Scientist: The target is acyl carrier protein from Gammaproteobacteria: MDTKQLRELILTELCNIAPEIEKDEVPDDQDFREALELDSMDFLSLVIAVSQQTKVNIPEVDYPKVLTLNDMINYINNN

The starting antibody Fv, numbered sequentially along its heavy (H:) and light (L:) chains, is: VH: QVQLVQSGAEVKKPGASVKVSCKASGYINTGQYLHWVRQAPGQGLEWMGYIDPVINITKYAQNFQDRVTMTRDTSISTAYMELSRLRSDDTAVYYCARSGEELKLHLFGYWGQGTTVTVSS VL: DIVMSQSPSSLSASVGDRVTITCKSSQSLLFSLKNKNRLAWYQQKPGKSPKLLIYWASNRLSGVPDRFSGSGSGTDFTLTISSLQPEDFATYYCQQFHSGTTFGQGTKLEIK

This is the structural model for those sequences.
Amino acid sequence: MDTKQLRELILTELCNIAPEIEKDEVPDDQDFREALELDSMDFLSLVIAVSQQTKVNIPEVDYPKVLTLNDMINYINNN
Amino acid sequence: QVQLVQSGAEVKKPGASVKVSCKASGYINTGQYLHWVRQAPGQGLEWMGYIDPVINITKYAQNFQDRVTMTRDTSISTAYMELSRLRSDDTAVYYCARSGEELKLHLFGYWGQGTTVTVSS
Amino acid sequence: DIVMSQSPSSLSASVGDRVTITCKSSQSLLFSLKNKNRLAWYQQKPGKSPKLLIYWASNRLSGVPDRFSGSGSGTDFTLTISSLQPEDFATYYCQQFHSGTTFGQGTKLEIK
Repeated sequence: MDTKQLRELILTELCNIAPEIEKDEVPDDQDFREALELDSMDFLSLVIAVSQQTKVNIPEVDYPKVLTLNDMINYINNN
Repeated sequence: QVQLVQSGAEVKKPGASVKVSCKASGYINTGQYLHWVRQAPGQGLEWMGYIDPVINITKYAQNFQDRVTMTRDTSISTAYMELSRLRSDDTAVYYCARSGEELKLHLFGYWGQGTTVTVSS
Repeated sequence: DIVMSQSPSSLSASVGDRVTITCKSSQSLLFSLKNKNRLAWYQQKPGKSPKLLIYWASNRLSGVPDRFSGSGSGTDFTLTISSLQPEDFATYYCQQFHSGTTFGQGTKLEIK
């Protein structure tokens, strides 16, 4: 999946979980939880949704590697 | 409703470590961070960091990055803050704090009673 | 890192006075997504844990008397006590939670 498609997938799932968020307000390199006021359950929902859509397993030990939009994109492209 | 109960006072020598516990009782909200804040005698509040107990992620204030470790044991609803290589200026009251259900993750509606740590030669 | 500066460092006032405490941040605290400022005010009495009073710059926490009000936006914020009571003797702290967390140095309010 190319980076543009993956970015759109992540932003779409994020807006599904938190409908108040606009895609253009999502920062590239800031922690989702802090920048968007997502709690841990919302973040976990995002990780699960992205994992299912991309077929890339994101184990709990790797959650620190997927806290930002760019980190999540990179993780999925390298796994 | 939520009650945060901290471990008792500690007296330590310079160079030692201290580990302070914070047990949540009553309502347990797994979506809320647990923060640590300290206050030296006669001084203001200094944020040290937080742990997200659900996904086991920590973030530390820059001044503490190399000396602090925050952990949790979810089976007993307890979080820990360990500060290493203690100096005399680490003498302070150490608080755990968290938000309530209606508040955002970085607002401190609930505070522990504080743990006095004294570092002296 | 966002630096928080409070003024004054201390003040003395009488019961019934209107008291104003200011807090200034080195960066804007405006959370544009929800048009809210990530600024809170806490009260701390000697020997006690801090108590949250105001969040999002102007929202009073349930149970906080209506004589406490917060205002301001961006980098400049104010806590006002409209009619000072004897139980308001305390130290007051502002907190930014826009990027990490930083407290102001505190303002000690002494009641004559």

All structures and binding outcomes here are computed, not measured.

In the first trial, is it true that I to P at position H:55 and S to T at L:32 make binding poorer?

Colleague: Yes, predicted binding is poorer. H:I55 rests against target R33, F43 and Y63, while L:S32 has no stable contact. Proline may distort the loop, but the variant has no reliable pose to inspect.

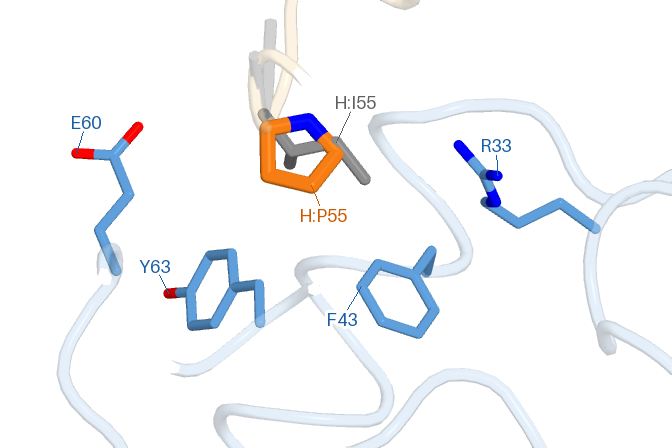
I to P at H:55 beside target R33, F43 and Y63, with the old side chain gray, the new orange and the target blue. Only one of the repeated predictions is pictured each time, with dashes for its possible hydrogen bonds; the discussion ignores those that don't recur across predictions.

Scientist: Do T to F at H:30, D to N at H:52 and K to N at H:104 make a weaker binder?

Colleague: Yes, far weaker in the prediction, with no dependable pose. H:T30 lacks a steady partner, but H:D52 and H:K104 form salt bridges with target R33 and E37, respectively. Neutral asparagines cannot, which may explain the drop.

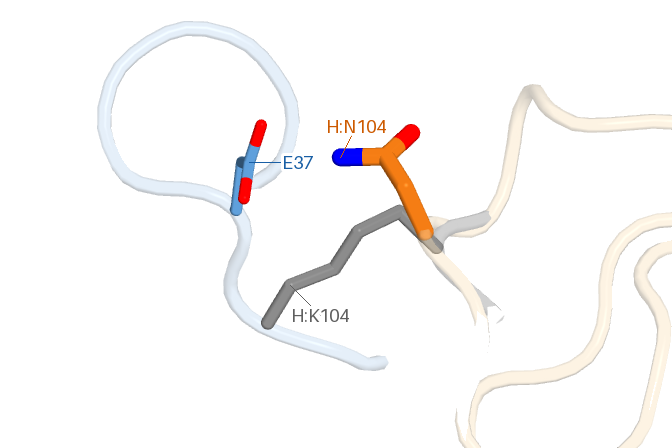
K to N at H:104 near target E37, overlaid on the parent pose.

Scientist: Would Y to F at H:50, F to Y at L:31 and R to G at L:38 help or hurt?

Colleague: They are predicted to hurt greatly, leaving the placement uncertain. Phenylalanine lacks the hydroxyl of H:Y50, which hydrogen-bonds to target R33 and E34. Glycine cannot replace L:R38's bonds to the target's E34 backbone and E37 carboxylate. L:F31 lies against target A35 through E37, so any of these substitutions could contribute.

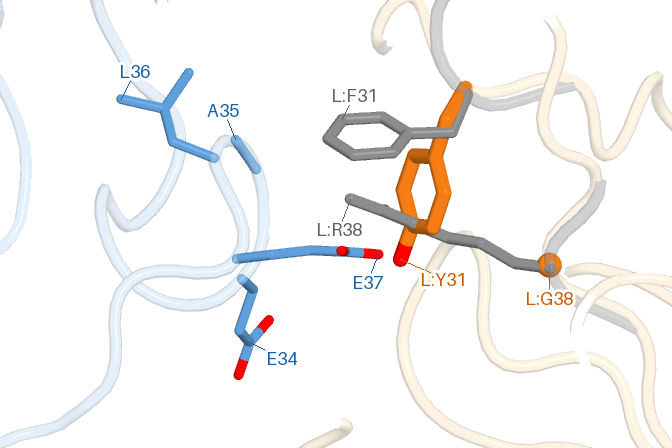
F to Y at L:31 and R to G at L:38 near target E34 through E37, overlaid on the parent pose.

Scientist: Would D to G at H:52, F to E at L:31 and S to R at L:32 be a step backward?

Colleague: Yes, predicted binding worsens sharply, with no trustworthy pose. Glycine removes H:D52's links to target R33 and S40, and glutamate at L:31 might repel target E37. L:S32 has no regular contact to lose.

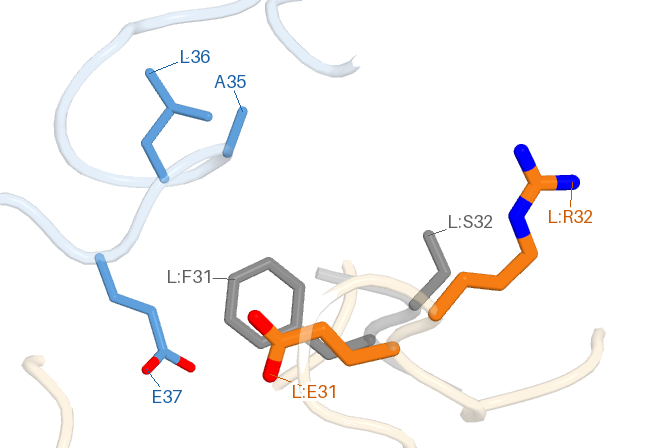
F to E at L:31 and S to R at L:32 near target A35 through E37, overlaid on the parent pose.

Scientist: Weaker or stronger: Y to W at H:33, V to M at H:54 and I to L at H:55?

Colleague: Stronger, as modelled, and this becomes the parent sequence. H:W33 trades a hydrogen bond to target R33 for one to S40, and lies against R33 and E34. H:M54 extends beyond target S40 to M41 and L44. H:L55 keeps target F43 and Y63 and adds S40, leaving R33 to H:I57. Together they probably fill the surface better.

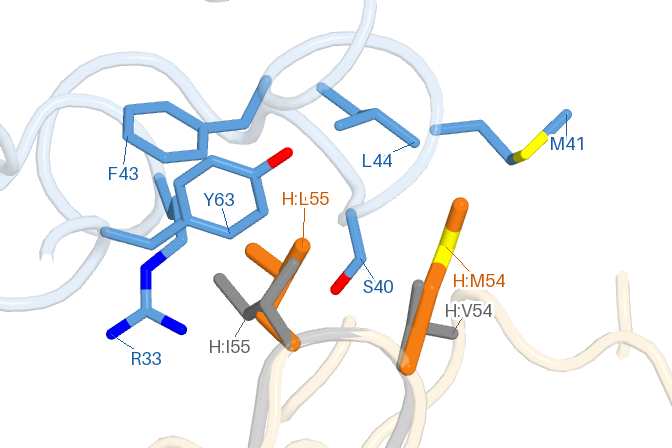
I to L at H:55 and V to M at H:54 beside target S40, M41, F43, L44 and Y63.

Scientist: Will W to R at H:33, M to F at H:54 and N to D at L:37 let it engage more strongly?

Colleague: No, less strongly, by prediction. H:R33 pairs with target E34 but sits near target R33, so repulsion and lost tryptophan packing are plausible causes. H:F54 retains methionine's contacts, and L:37 stays out of steady contact.

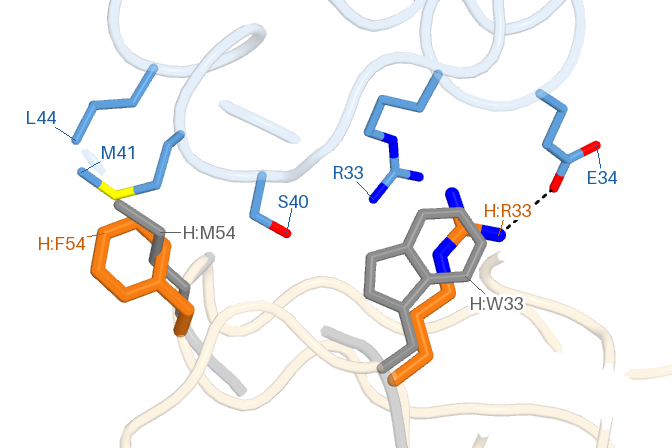
M to F at H:54 and W to R at H:33 beside target R33, E34, S40, M41 and L44.

Scientist: Is binding poorer with M to V at H:54 and K to R at H:59?

Colleague: No, predicted binding is comparable, and the parent sequence stays. Valine gives up target M41 and L44. H:R59 keeps the salt bridge to target E34 and adds D31, but approaches positive R33. These effects may cancel.

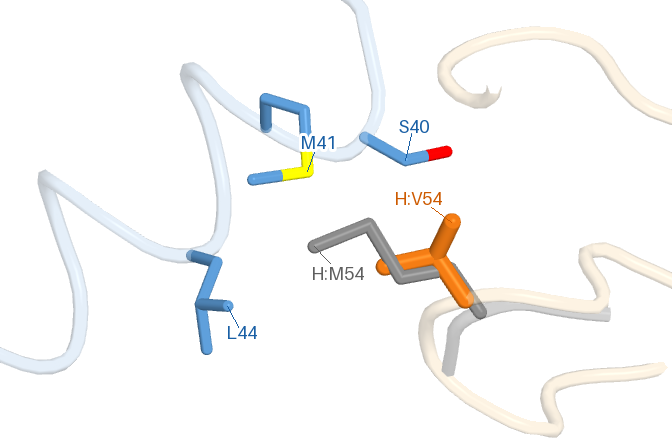
M to V at H:54 beside target S40, M41 and L44.

Scientist: Do Y to G at H:50 and L to I at H:55 weaken binding?

Colleague: Yes, the computed loss is large, and the pose is uncertain. The starting design accommodates H:I55, so losing H:Y50's hydrogen bonds to target R33 and E34 is the likelier cause.

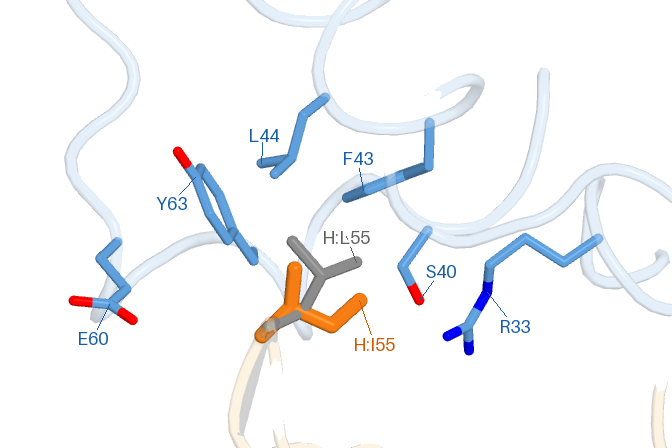
L to I at H:55 beside target S40, F43 and Y63.

Scientist: Would I to K at H:57, K to H at H:104 and R to Y at L:38 help or hurt?

Colleague: Hurt badly, the prediction says, without a credible pose. Lysine would put positive charge where H:I57 meets target R33 and L67. The other substitutions probably deprive target E37 of its positive partners.

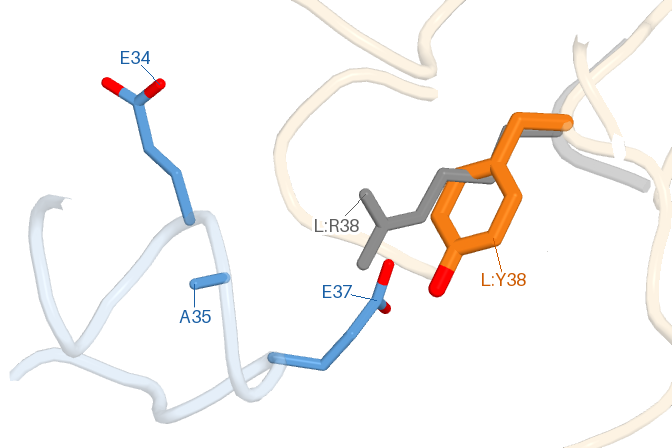
R to Y at L:38 near target E34, A35 and E37, overlaid on the parent pose.

Scientist: Would W to Y at H:33, F to Y at L:31 and L to M at L:33 be a step backward?

Colleague: No, predicted binding stands still, so none is kept. H:Y33 concentrates on target R33, which loses its salt bridge with H:D52. L:Y31 still touches target E37, and L:M33 adds target I21 to E25. Tyrosine at L:31 seems tolerable, pointing to the other substitutions in the third trial.

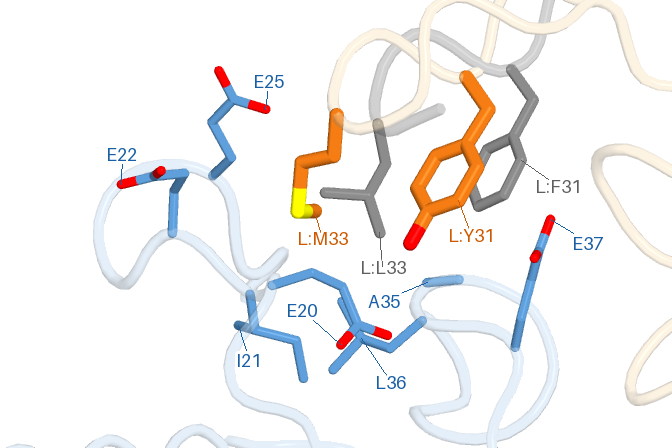
L to M at L:33 and F to Y at L:31 beside target I21, E25 and E37.

Scientist: Weaker or stronger: I to T at H:28 and N to F at H:29?

Colleague: Stronger by prediction, and both enter the parent sequence. Neither position consistently touches the target before or after, and H:I57 loses contact with target R33. The contacts don't explain this gain.

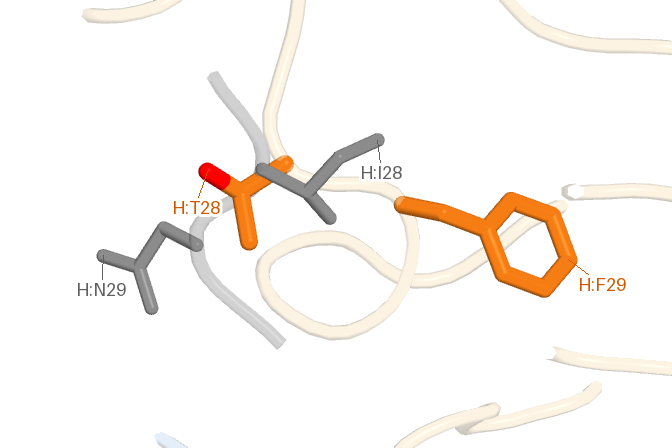
I to T at H:28 and N to F at H:29, with no target residue close enough to draw.

Scientist: Will H to M at H:106, L to F at L:30 and L to I at L:33 strengthen engagement?

Colleague: Yes, modelled binding strengthens, and all are carried forward. L:I33 keeps target E25 and adds hydrophobic I21, H:M106 gives up histidine's contact with target E34, and L:30 remains without a steady partner. The added packing may help, though this trial doesn't isolate it.

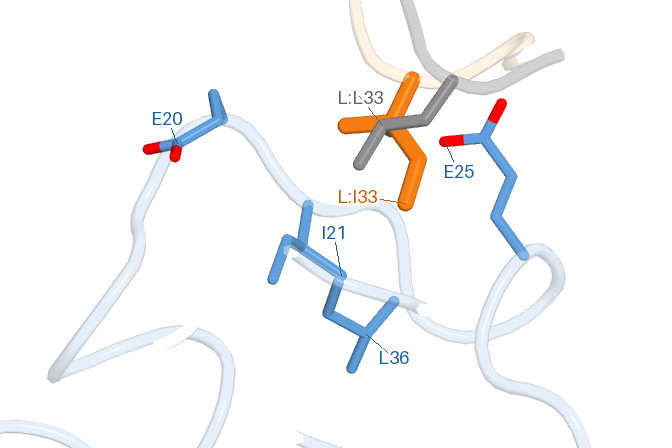
L to I at L:33 beside target E20, I21, E25 and L36.

Scientist: Is it true that D to N at H:52, I to L at H:57 and R to S at L:38 give poorer binding?

Colleague: Yes, far poorer as computed, with no convincing pose. H:N52 lacks the charge that suits target R33, and L:S38 is probably too short to reach target E34, A35 and E37. Leucine may also disturb H:I57's fit against target R33, Y63 and L67.

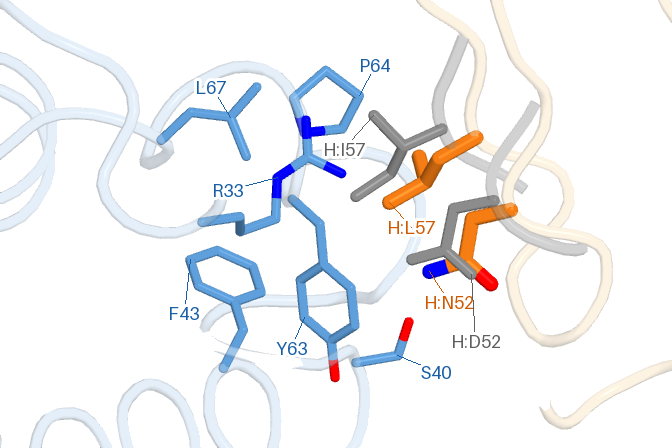
I to L at H:57 and D to N at H:52 near target R33, S40, Y63 and L67, overlaid on the parent pose.

Scientist: Do M to W at H:54, K to R at L:34 and R to Y at L:38 make a weaker binder?

Colleague: Yes, much weaker by prediction, despite new contacts. H:W54 leaves target M41 for F43, E60 and Y63, while L:R34 pairs with target E20. However, L:Y38 loses arginine's backbone bonds and salt bridge, though it still hydrogen-bonds to target E37. H:W33, H:L55 and L:F31 also lose contacts, suggesting a disturbed fit.

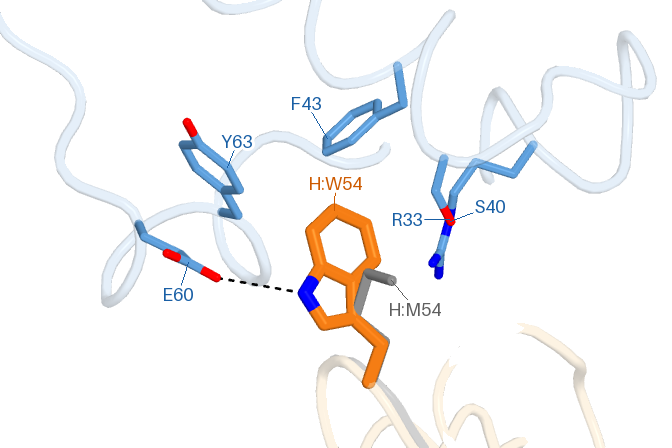
M to W at H:54 near target S40, F43, E60 and Y63, with the parent overlaid on the new pose.

Scientist: Would Y to R at H:50, I to Q at L:33 and K to S at L:34 help or hurt?

Colleague: They are expected to hurt severely, and no clear pose emerges. H:R50 could repel target R33, polar L:Q33 may suit target I21 poorly, and L:S34 cannot keep lysine's salt bridge to target E37.

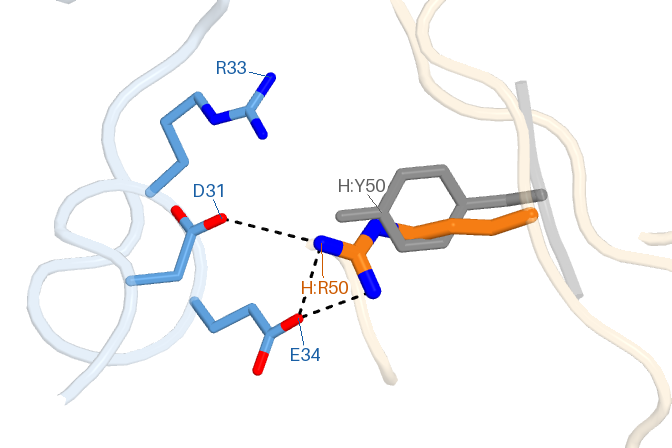
Y to R at H:50 beside target D31, R33 and E34.

Scientist: Would G to N at H:31, S to A at H:99 and L to S at H:103 be a step backward?

Colleague: No, predicted binding holds level, and the parent sequence remains. None has a lasting target contact before or after. Target E37 gains packing from H:L105 and loses its salt bridge with L:R38, hinting that this arginine offers more than charge.

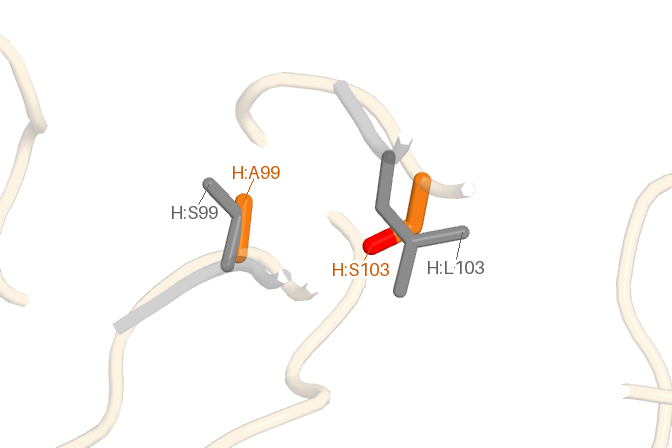
L to S at H:103 and S to A at H:99, with no target residue close enough to draw.

Scientist: Weaker or stronger: W to S at H:33 and K to N at H:59?

Colleague: Far weaker as modelled, with the placement unresolved. Serine cannot cover target R33 and E34 as tryptophan does, and asparagine forfeits H:K59's salt bridge to target E34. Either loss could matter.

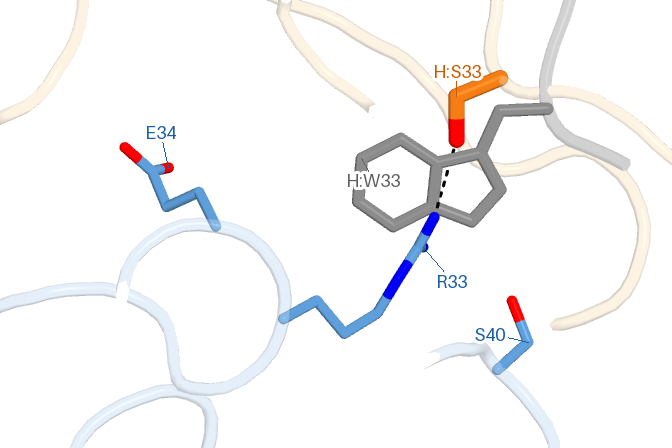
W to S at H:33 beside target R33, E34 and S40.

Scientist: Which design comes out best?

Colleague: The one combining the fifth, eleventh and twelfth trials, predicted to bind far better than the start: VH: QVQLVQSGAEVKKPGASVKVSCKASGYTFTGQWLHWVRQAPGQGLEWMGYIDPMLNITKYAQNFQDRVTMTRDTSISTAYMELSRLRSDDTAVYYCARSGEELKLMLFGYWGQGTTVTVSS VL: DIVMSQSPSSLSASVGDRVTITCKSSQSLFFSIKNKNRLAWYQQKPGKSPKLLIYWASNRLSGVPDRFSGSGSGTDFTLTISSLQPEDFATYYCQQFHSGTTFGQGTKLEIK

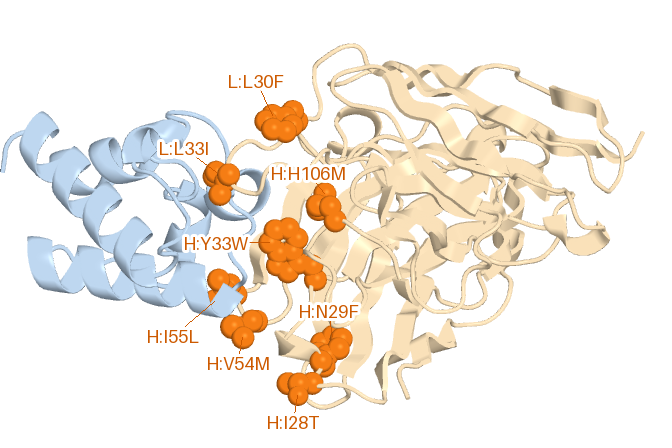
The final complex, with the target pale blue, the binder pale orange and side chains that differ from the start as orange spheres.

Scientist: What does this target want from a binder?

Colleague: The predictions favor surrounding target R33 and E34 with an aromatic at H:33, tyrosine at H:50, aspartate at H:52 and a positive side chain at H:59. They favor hydrophobic residues at H:54, H:55 and H:57 against target M41, F43, Y63 and L67, and at L:33 against target I21. Around target E37, they prefer an aromatic at L:31 and positive H:K104, L:K34 and L:R38, the last also holding the target backbone. H:T28 with H:F29 appears to help indirectly.

They disfavor proline at H:55, added positive charge at H:33, H:50 or H:57 near target R33, and replacing H:Y50, H:D52 or L:R38. Because every trial combines substitutions, each individual preference remains an inference.